# Reshaping a nanobody against a Rhizobium DUF6626 protein

The target is a DUF6626 family protein from Rhizobium sp. SG_E_25_P2, possibly just one domain of it. All structures and binding effects here come from computational prediction, not laboratory testing.

Target: MNVSEIYQAMRSLGLASSQVQFSTVWLGRSPRYYSQLVATGRQPSVGALLGLANRLGRIAPSLRPNSGHAMLDLKLALDRHCERRELLAVRRHSSHALAPVAGSEGR

Starting nanobody: QVKLQESGGGLVQPGESLTLSCAVSVRNLGGFSSGWYRQAPGKQREMVASIKLLSSTDYLDSVKGRFTVSRDNTKNTVKLQMNSLKPEDTAIYYCNAELNTIYGDYDYWGQGTQVTVSS

Backbone model:
């Protein structure tokens, strides 16, 4: 899942008006967050994507039924993607010092 | 106006494969829920395969494992790979693209392509 696909879906549904608005309002990041991710080929943080999924879930019930369902489909895909990334990050995380240093985050 | 053009239908023997293709005249198909429906004589139209936002898929139980839906957002095409075809798969297959925005709902259909699996 790449961020440009997420942005284009948000644009098509009418939820995102610009890259800046998408970065700030939907992802909760700096105005150039989206464009920098595209330029570097990086994915958004899990925190940014979960924030987006949460915002979609909060708004969906107040919208027209079919639009609300489309937003919840998008939310579900984001939640599943984030869950997979967290599981893979935990499995791939290999601390050189696996000793008692707790809380080491994978990605 | 959005137009959908199906291709790839035809007559085949049981166990053979077909690939259906649907060209969608839009700038970006990624915001659409797309898929394939079919209608056999005397039956209601039924969903066969759907590909939703961010490419999640859903299938009719009787085609799971045999049919695969895919979407190419660069070429704005939706494809249905149909393997291990059975006589009961005989139907007119319709491409569908649906866009459900905060402003309105838009639902587009192709004219259909015949798939016949000889018995």

Numbering runs sequentially along each chain, without an antibody scheme. The nanobody's CDR2 lays Leu53 and Leu54 against a largely hydrophobic helical surface, while Asn28 in CDR1 touches target Gln8. CDR3 reaches from target Ser12 and Leu13 to the region around Arg64 and Asn66.

Each design alters the parent sequence, meaning the best so far. Substitutions always refer to the nanobody.

## Ile102Trp

How does this variant's affinity compare with the parent's?

Result: It is predicted to fall far short.

Ile102 packs against target Gly14, Leu15 and Leu63 and shares a backbone hydrogen bond with Leu13. Tryptophan yields no reliable pose, perhaps because its rings are too bulky here.

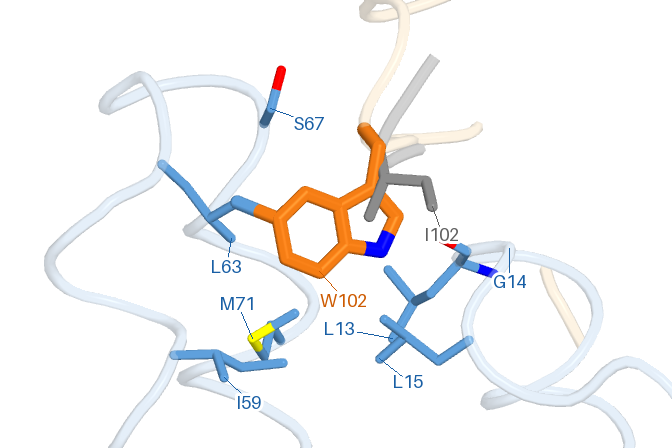
Ile102Trp near target Leu13, Leu15 and Leu63, with the old side chain gray, the new orange and the target blue. In every panel, a dashed line is a polar contact in that particular model; the description keeps to bonds found in a majority of the models.

## Leu53Ile + Gly104Ala

How does this design bind relative to the parent?

Result: More tightly, by prediction, and it becomes the parent sequence.

Ile53 keeps leucine's contacts with target Ala70 and Leu74 and adds Leu13, suggesting a snugger hydrophobic fit. Position 104 goes from grazing target Arg64 to forming a backbone hydrogen bond with it. Ser56 gains a hydrogen bond to target Arg80, while Leu54 loses target Leu78. Either substitution could drive the gain.

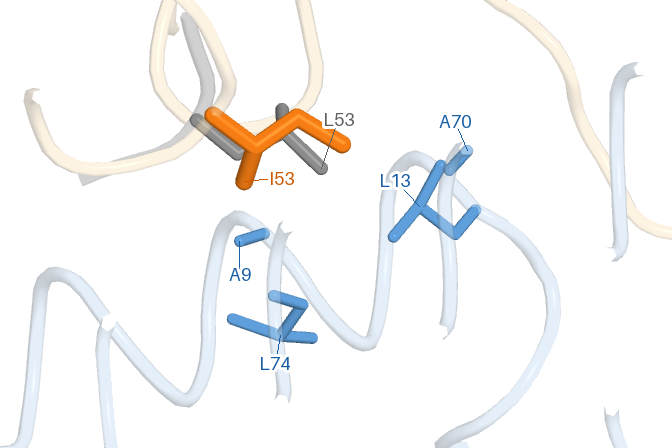
Leu53Ile beside target Leu13, Ala70 and Leu74.

## Ile53Thr + Asp105Glu

Does this pair weaken or strengthen the association?

Result: The prediction is a severe weakening.

The nanobody adopts a different pose. Polar Thr53 holds no steady contact, and Glu105 lies against target Arg42, abandoning aspartate's salt bridge to Arg64 and hydrogen bond to Asn66. Keeping the negative charge does not save this combination.

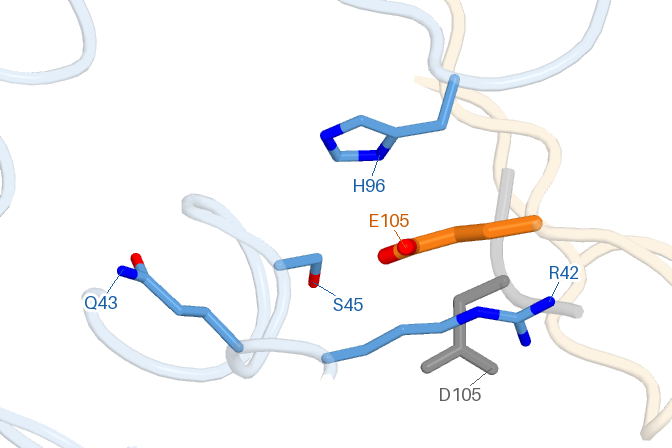
Asp105Glu near target Arg42 and Gln43, with the old binder laid onto the new pose.

## Leu99Ala + Tyr103Met + Asp105Gly

Do these substitutions leave binding better or worse?

Result: Far worse, as modelled.

No convincing complex forms. Alanine shortens the side chain resting on target Ser12, and glycine removes the charge facing target Arg64. Tyr103 only brushes that arginine in the parent.

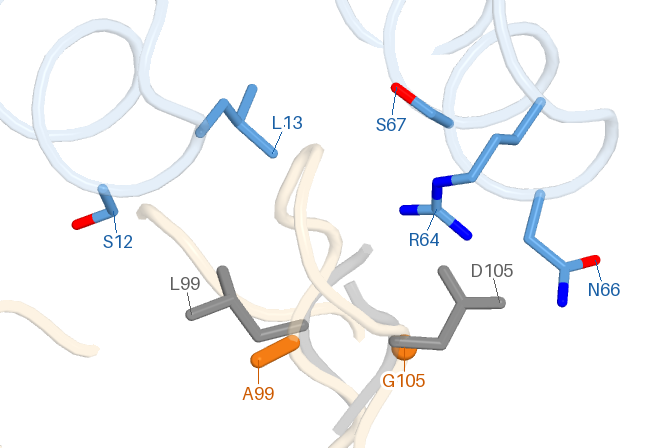
Asp105Gly and Leu99Ala near target Ser12, Arg64 and Asn66, laid onto the earlier design's pose.

## Gly31Thr + Leu99Gln + Asp105Trp

Does this trio strengthen or weaken the complex?

Result: It is predicted to weaken it greatly.

The placement becomes uncertain. Tryptophan cannot replace the salt bridge, glutamine makes the contact with target Ser12 polar, and threonine adds bulk where Gly31 skims target Ala9, Ser12 and Leu13.

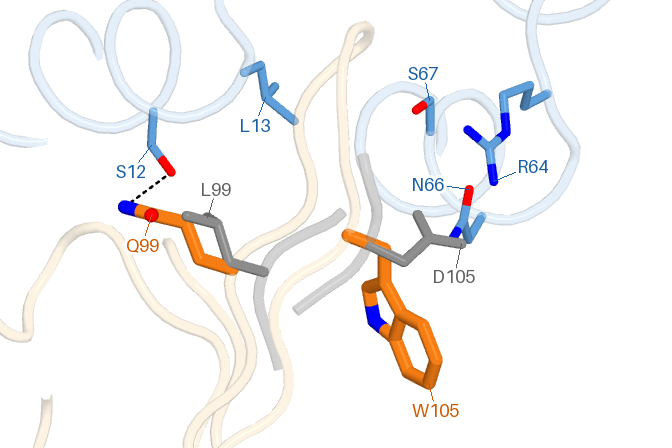
Asp105Trp and Leu99Gln near target Ser12, Arg64 and Asn66.

## Asn28Thr + Ser56Thr + Asn100Tyr

With these substitutions, is binding predicted to drop?

Result: No, it is predicted to rise, and all three carry forward.

Thr28 still touches target Gln8, and Tyr100 still meets target Asn66, possibly with a broader surface. Thr56 gives up the hydrogen bond to target Arg80. New backbone hydrogen bonds join Gly30 to target Ser12 and Ile102 to target Arg64, so the benefit may be indirect.

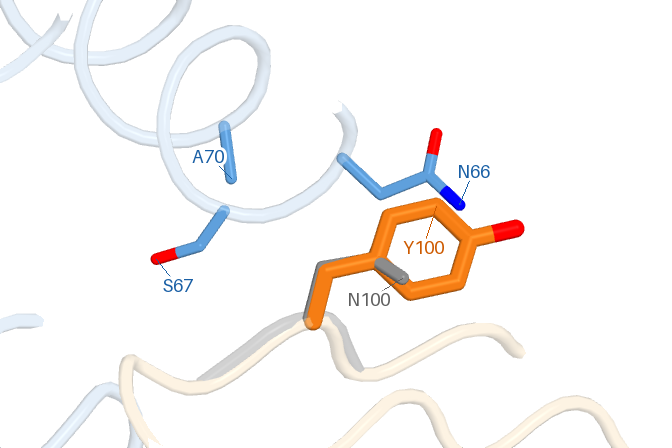
Asn100Tyr beside target Asn66, Ser67 and Ala70.

## Tyr100Met + Thr101Tyr + Tyr103Thr

How does this variant measure up in affinity?

Result: Its predicted affinity is far below the parent's.

No dependable pose emerges. Thr101 normally packs against target Leu13, its backbone bonding to Arg64 and Ser67. Tyrosine may crowd that spot, though the loop also loses its rings at 100 and 103.

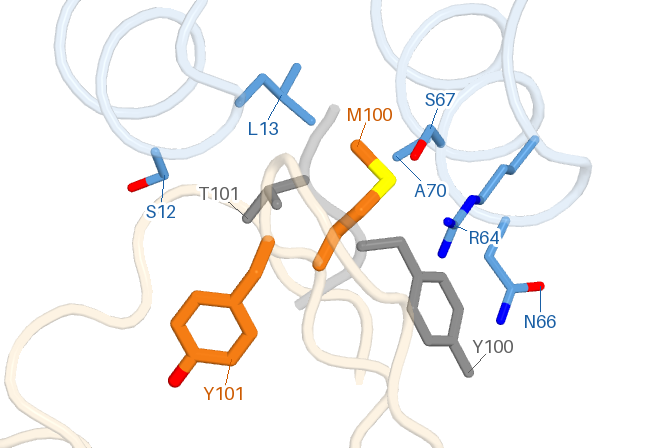
Tyr100Met and Thr101Tyr near target Leu13, Arg64, Asn66 and Ser67.

## Thr28Gly + Asp105Asn

Does this design bind more tightly or more weakly?

Result: Much more weakly, according to the model.

The nanobody finds no settled position. Asparagine resembles aspartate but lacks the charge to pair with target Arg64. Glycine also removes the side chain beside target Gln8, so charge is not tested alone.

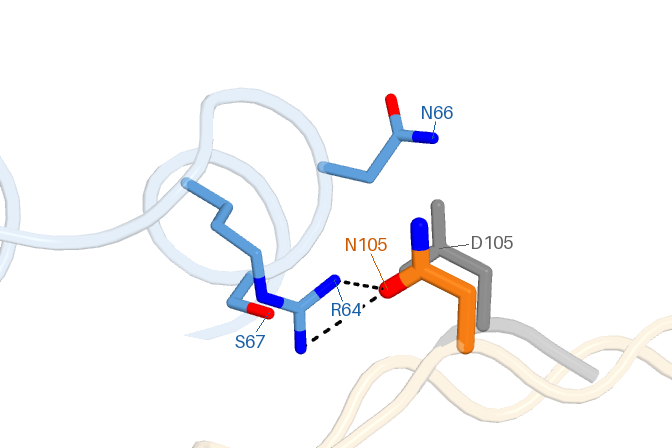
Asp105Asn near target Arg64, Asn66 and Ser67.

## Gly30Arg + Gly31Arg + Thr101Asp

What do these substitutions do to the association?

Result: They are expected to weaken it sharply.

Long, charged arginines replace glycines close to target Ser12, and an acid arrives beside target Leu13. Crowding or poorly accommodated charge could explain why no credible pose remains.

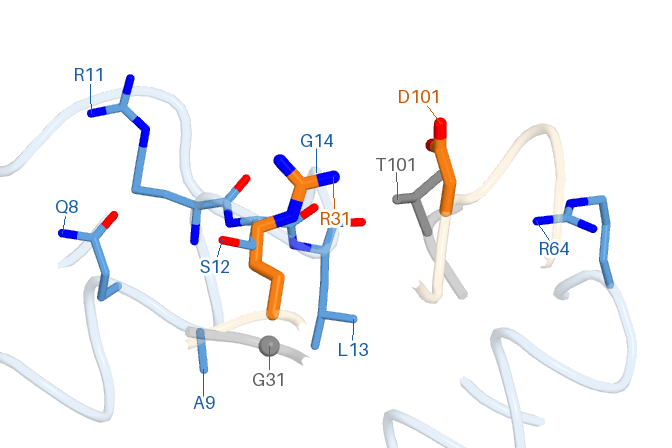
Thr101Asp and Gly31Arg near target Ser12, Leu13 and Arg64, laid onto the earlier design's pose.

## Asp105Tyr

Is binding better or worse with tyrosine here?

Result: Predicted binding is far worse.

This substitution alone leaves the pose unresolved. Aspartate's compact carboxylate suits target Arg64 and Asn66, and a large neutral ring apparently cannot stand in for it.

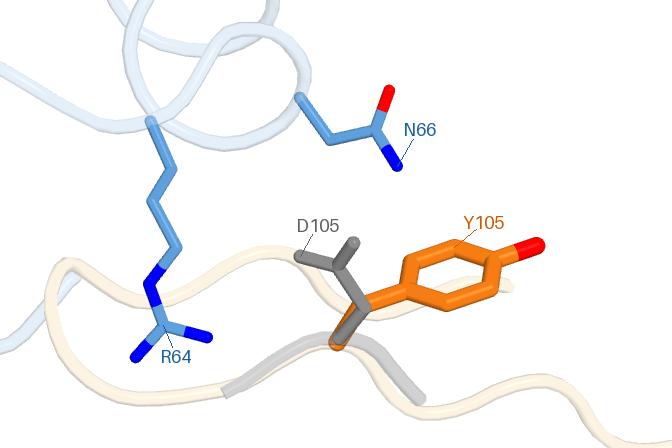
Asp105Tyr beside target Arg64 and Asn66.

## Thr28Asn + Ala104Gly

Is the complex stronger or weaker with these starting residues restored?

Result: Weaker in the prediction.

Asn28 still touches target Gln8, and Gly104 keeps the backbone bond to target Arg64, which therefore does not require alanine. Gly30 loses its bond to target Ser12, hinting at a shift in loop positioning.

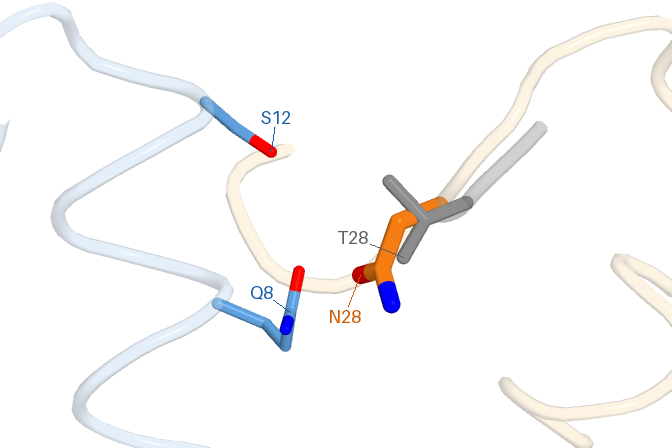
Thr28Asn near target Gln8 and Ser12.

## Gly31Leu + Leu54Thr + Tyr100Phe

Is binding expected to fall with this combination?

Result: Yes, a steep drop is predicted.

No trustworthy pose appears. Leu54 nestles among target Met1, Ile6, Leu74, Ala77 and Leu78, a greasy patch that smaller, polar threonine probably fills poorly. Added bulk at 31 or the lost hydroxyl at 100 may contribute.

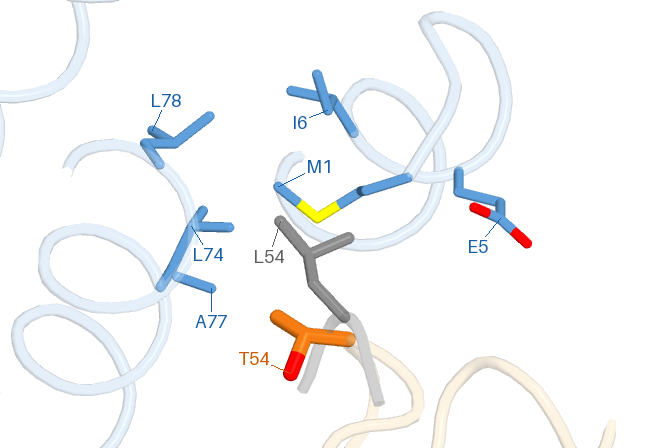
Leu54Thr among target Met1, Ile6, Leu74 and Leu78.

## Ile53Val + Thr101Pro + Asp105Val

Where does this variant's affinity stand against the parent's?

Result: Far lower, as computed.

The docking is uncertain. Val53 offers less hydrophobic surface, Val105 cannot form a salt bridge, and proline constrains a backbone that bonds to target Arg64 and Ser67 in the parent.

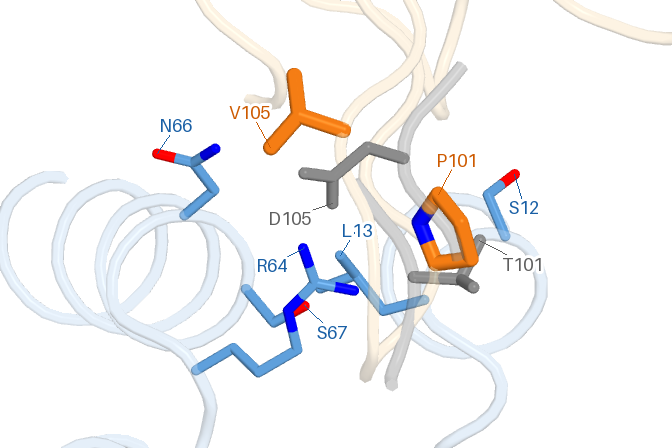
Thr101Pro and Asp105Val near target Leu13, Arg64, Asn66 and Ser67.

## Gly30Tyr

How tightly does this design bind compared with its parent?

Result: It is predicted to bind more tightly and becomes the parent sequence.

Tyr30 keeps the backbone bond to target Ser12 and adds packing against Glu5 and Gln8. That seems to outweigh the lost contacts of Ile53 with target Leu74 and Leu54 with target Glu5, along with Ile102's bond to target Arg64.

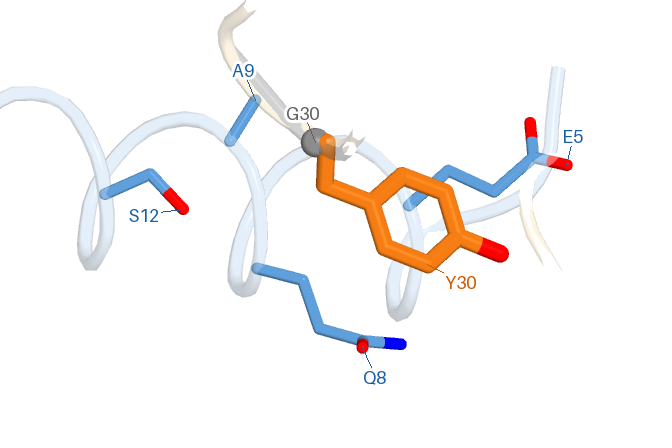
Gly30Tyr beside target Glu5, Gln8 and Ser12.

## Leu54Gln + Ile102Pro + Ala104Phe

Is the association weakened or strengthened?

Result: Greatly weakened, the model predicts.

No clear pose survives. Glutamine brings polarity to Leu54's hydrophobic patch, proline removes the backbone NH at 102, beside target Leu13, and phenylalanine adds bulk near target Arg64. Any could be responsible.

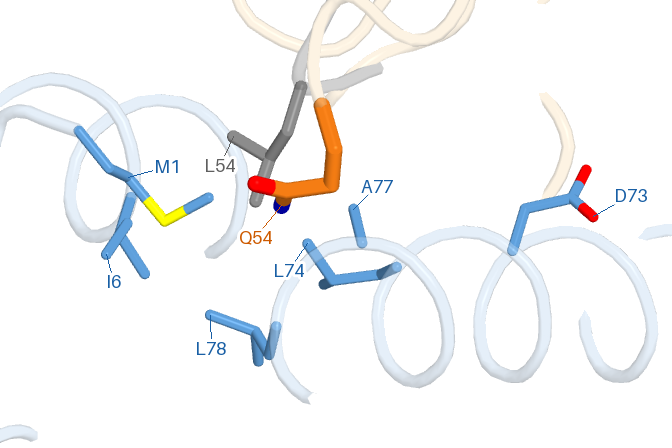
Leu54Gln near target Met1, Ile6, Leu74 and Leu78, laid onto the earlier design's pose.

## Leu99Asp + Ile102Thr + Asp105Asn

Does binding come out better or worse?

Result: Much worse in the prediction.

The model cannot place the nanobody reliably. The hydrophobic side chains facing target Ser12 and Leu15 turn polar, and the charge facing target Arg64 disappears.

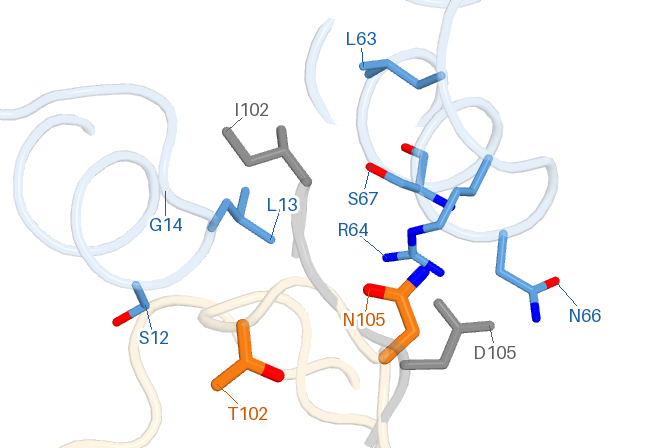
Ile102Thr and Asp105Asn near target Leu13, Leu63, Arg64 and Asn66, laid onto the earlier design's pose.

## Thr101Asp

On its own, does this substitution strengthen or weaken the complex?

Result: It weakens the modelled complex considerably.

Asp101 retains the contact with target Leu13 and the backbone bond to Arg64, but loses the bond to Ser67. Leu54 trades target Leu78 for Glu5. These modest shifts hardly explain so large a drop, though placing a charge against leucine may be costly.

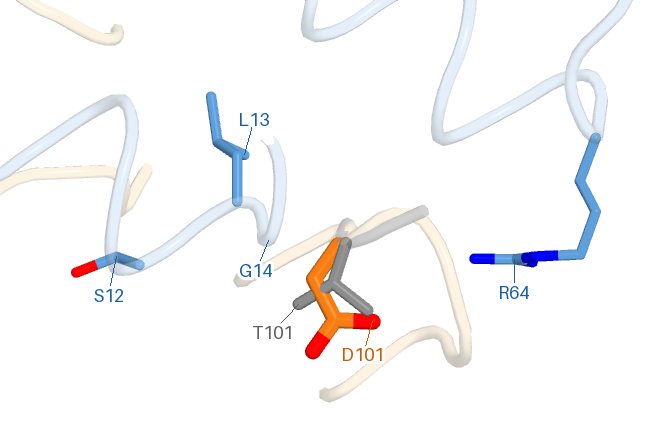
Thr101Asp near target Ser12, Leu13 and Arg64.

## The final design

The best design carries Asn28Thr + Gly30Tyr + Leu53Ile + Ser56Thr + Asn100Tyr + Gly104Ala. It is predicted to bind far better than the start, with a confidently modelled interface.

Final sequence: QVKLQESGGGLVQPGESLTLSCAVSVRTLYGFSSGWYRQAPGKQREMVASIKILSTTDYLDSVKGRFTVSRDNTKNTVKLQMNSLKPEDTAIYYCNAELYTIYADYDYWGQGTQVTVSS

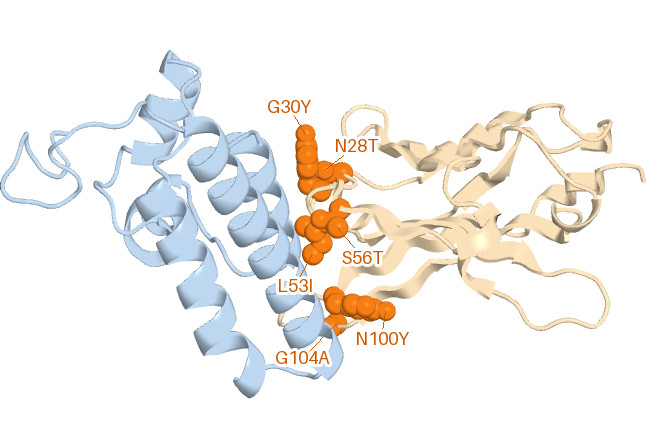
The final complex, with the target pale blue, the nanobody pale orange and side chains that differ from the start as orange spheres.

## What this target wants

The predictions favor a CDR3 that keeps Thr101, Ile102 and Asp105, each of which suffers when replaced alone. Position 101 appears to need a small, uncharged side chain against target Leu13, 102 a moderately sized hydrophobe near target Leu15 and Leu63, and 105 a short acid for target Arg64 and Asn66.

They also favor tyrosine at 30, packed along target Glu5 and Gln8. Hydrophobic Ile53 and Leu54 cover the helical surface, supported by Leu99, Tyr100 and a small residue at 104, although these preferences rest on combined substitutions.

By the same predictions, avoid charge at 101, great bulk at 102 and replacement of Asp105. Polar residues at 53, 54 or 99, larger side chains at 31 and prolines at 101 or 102 occur only in designs that fare poorly, but their individual effects remain unknown.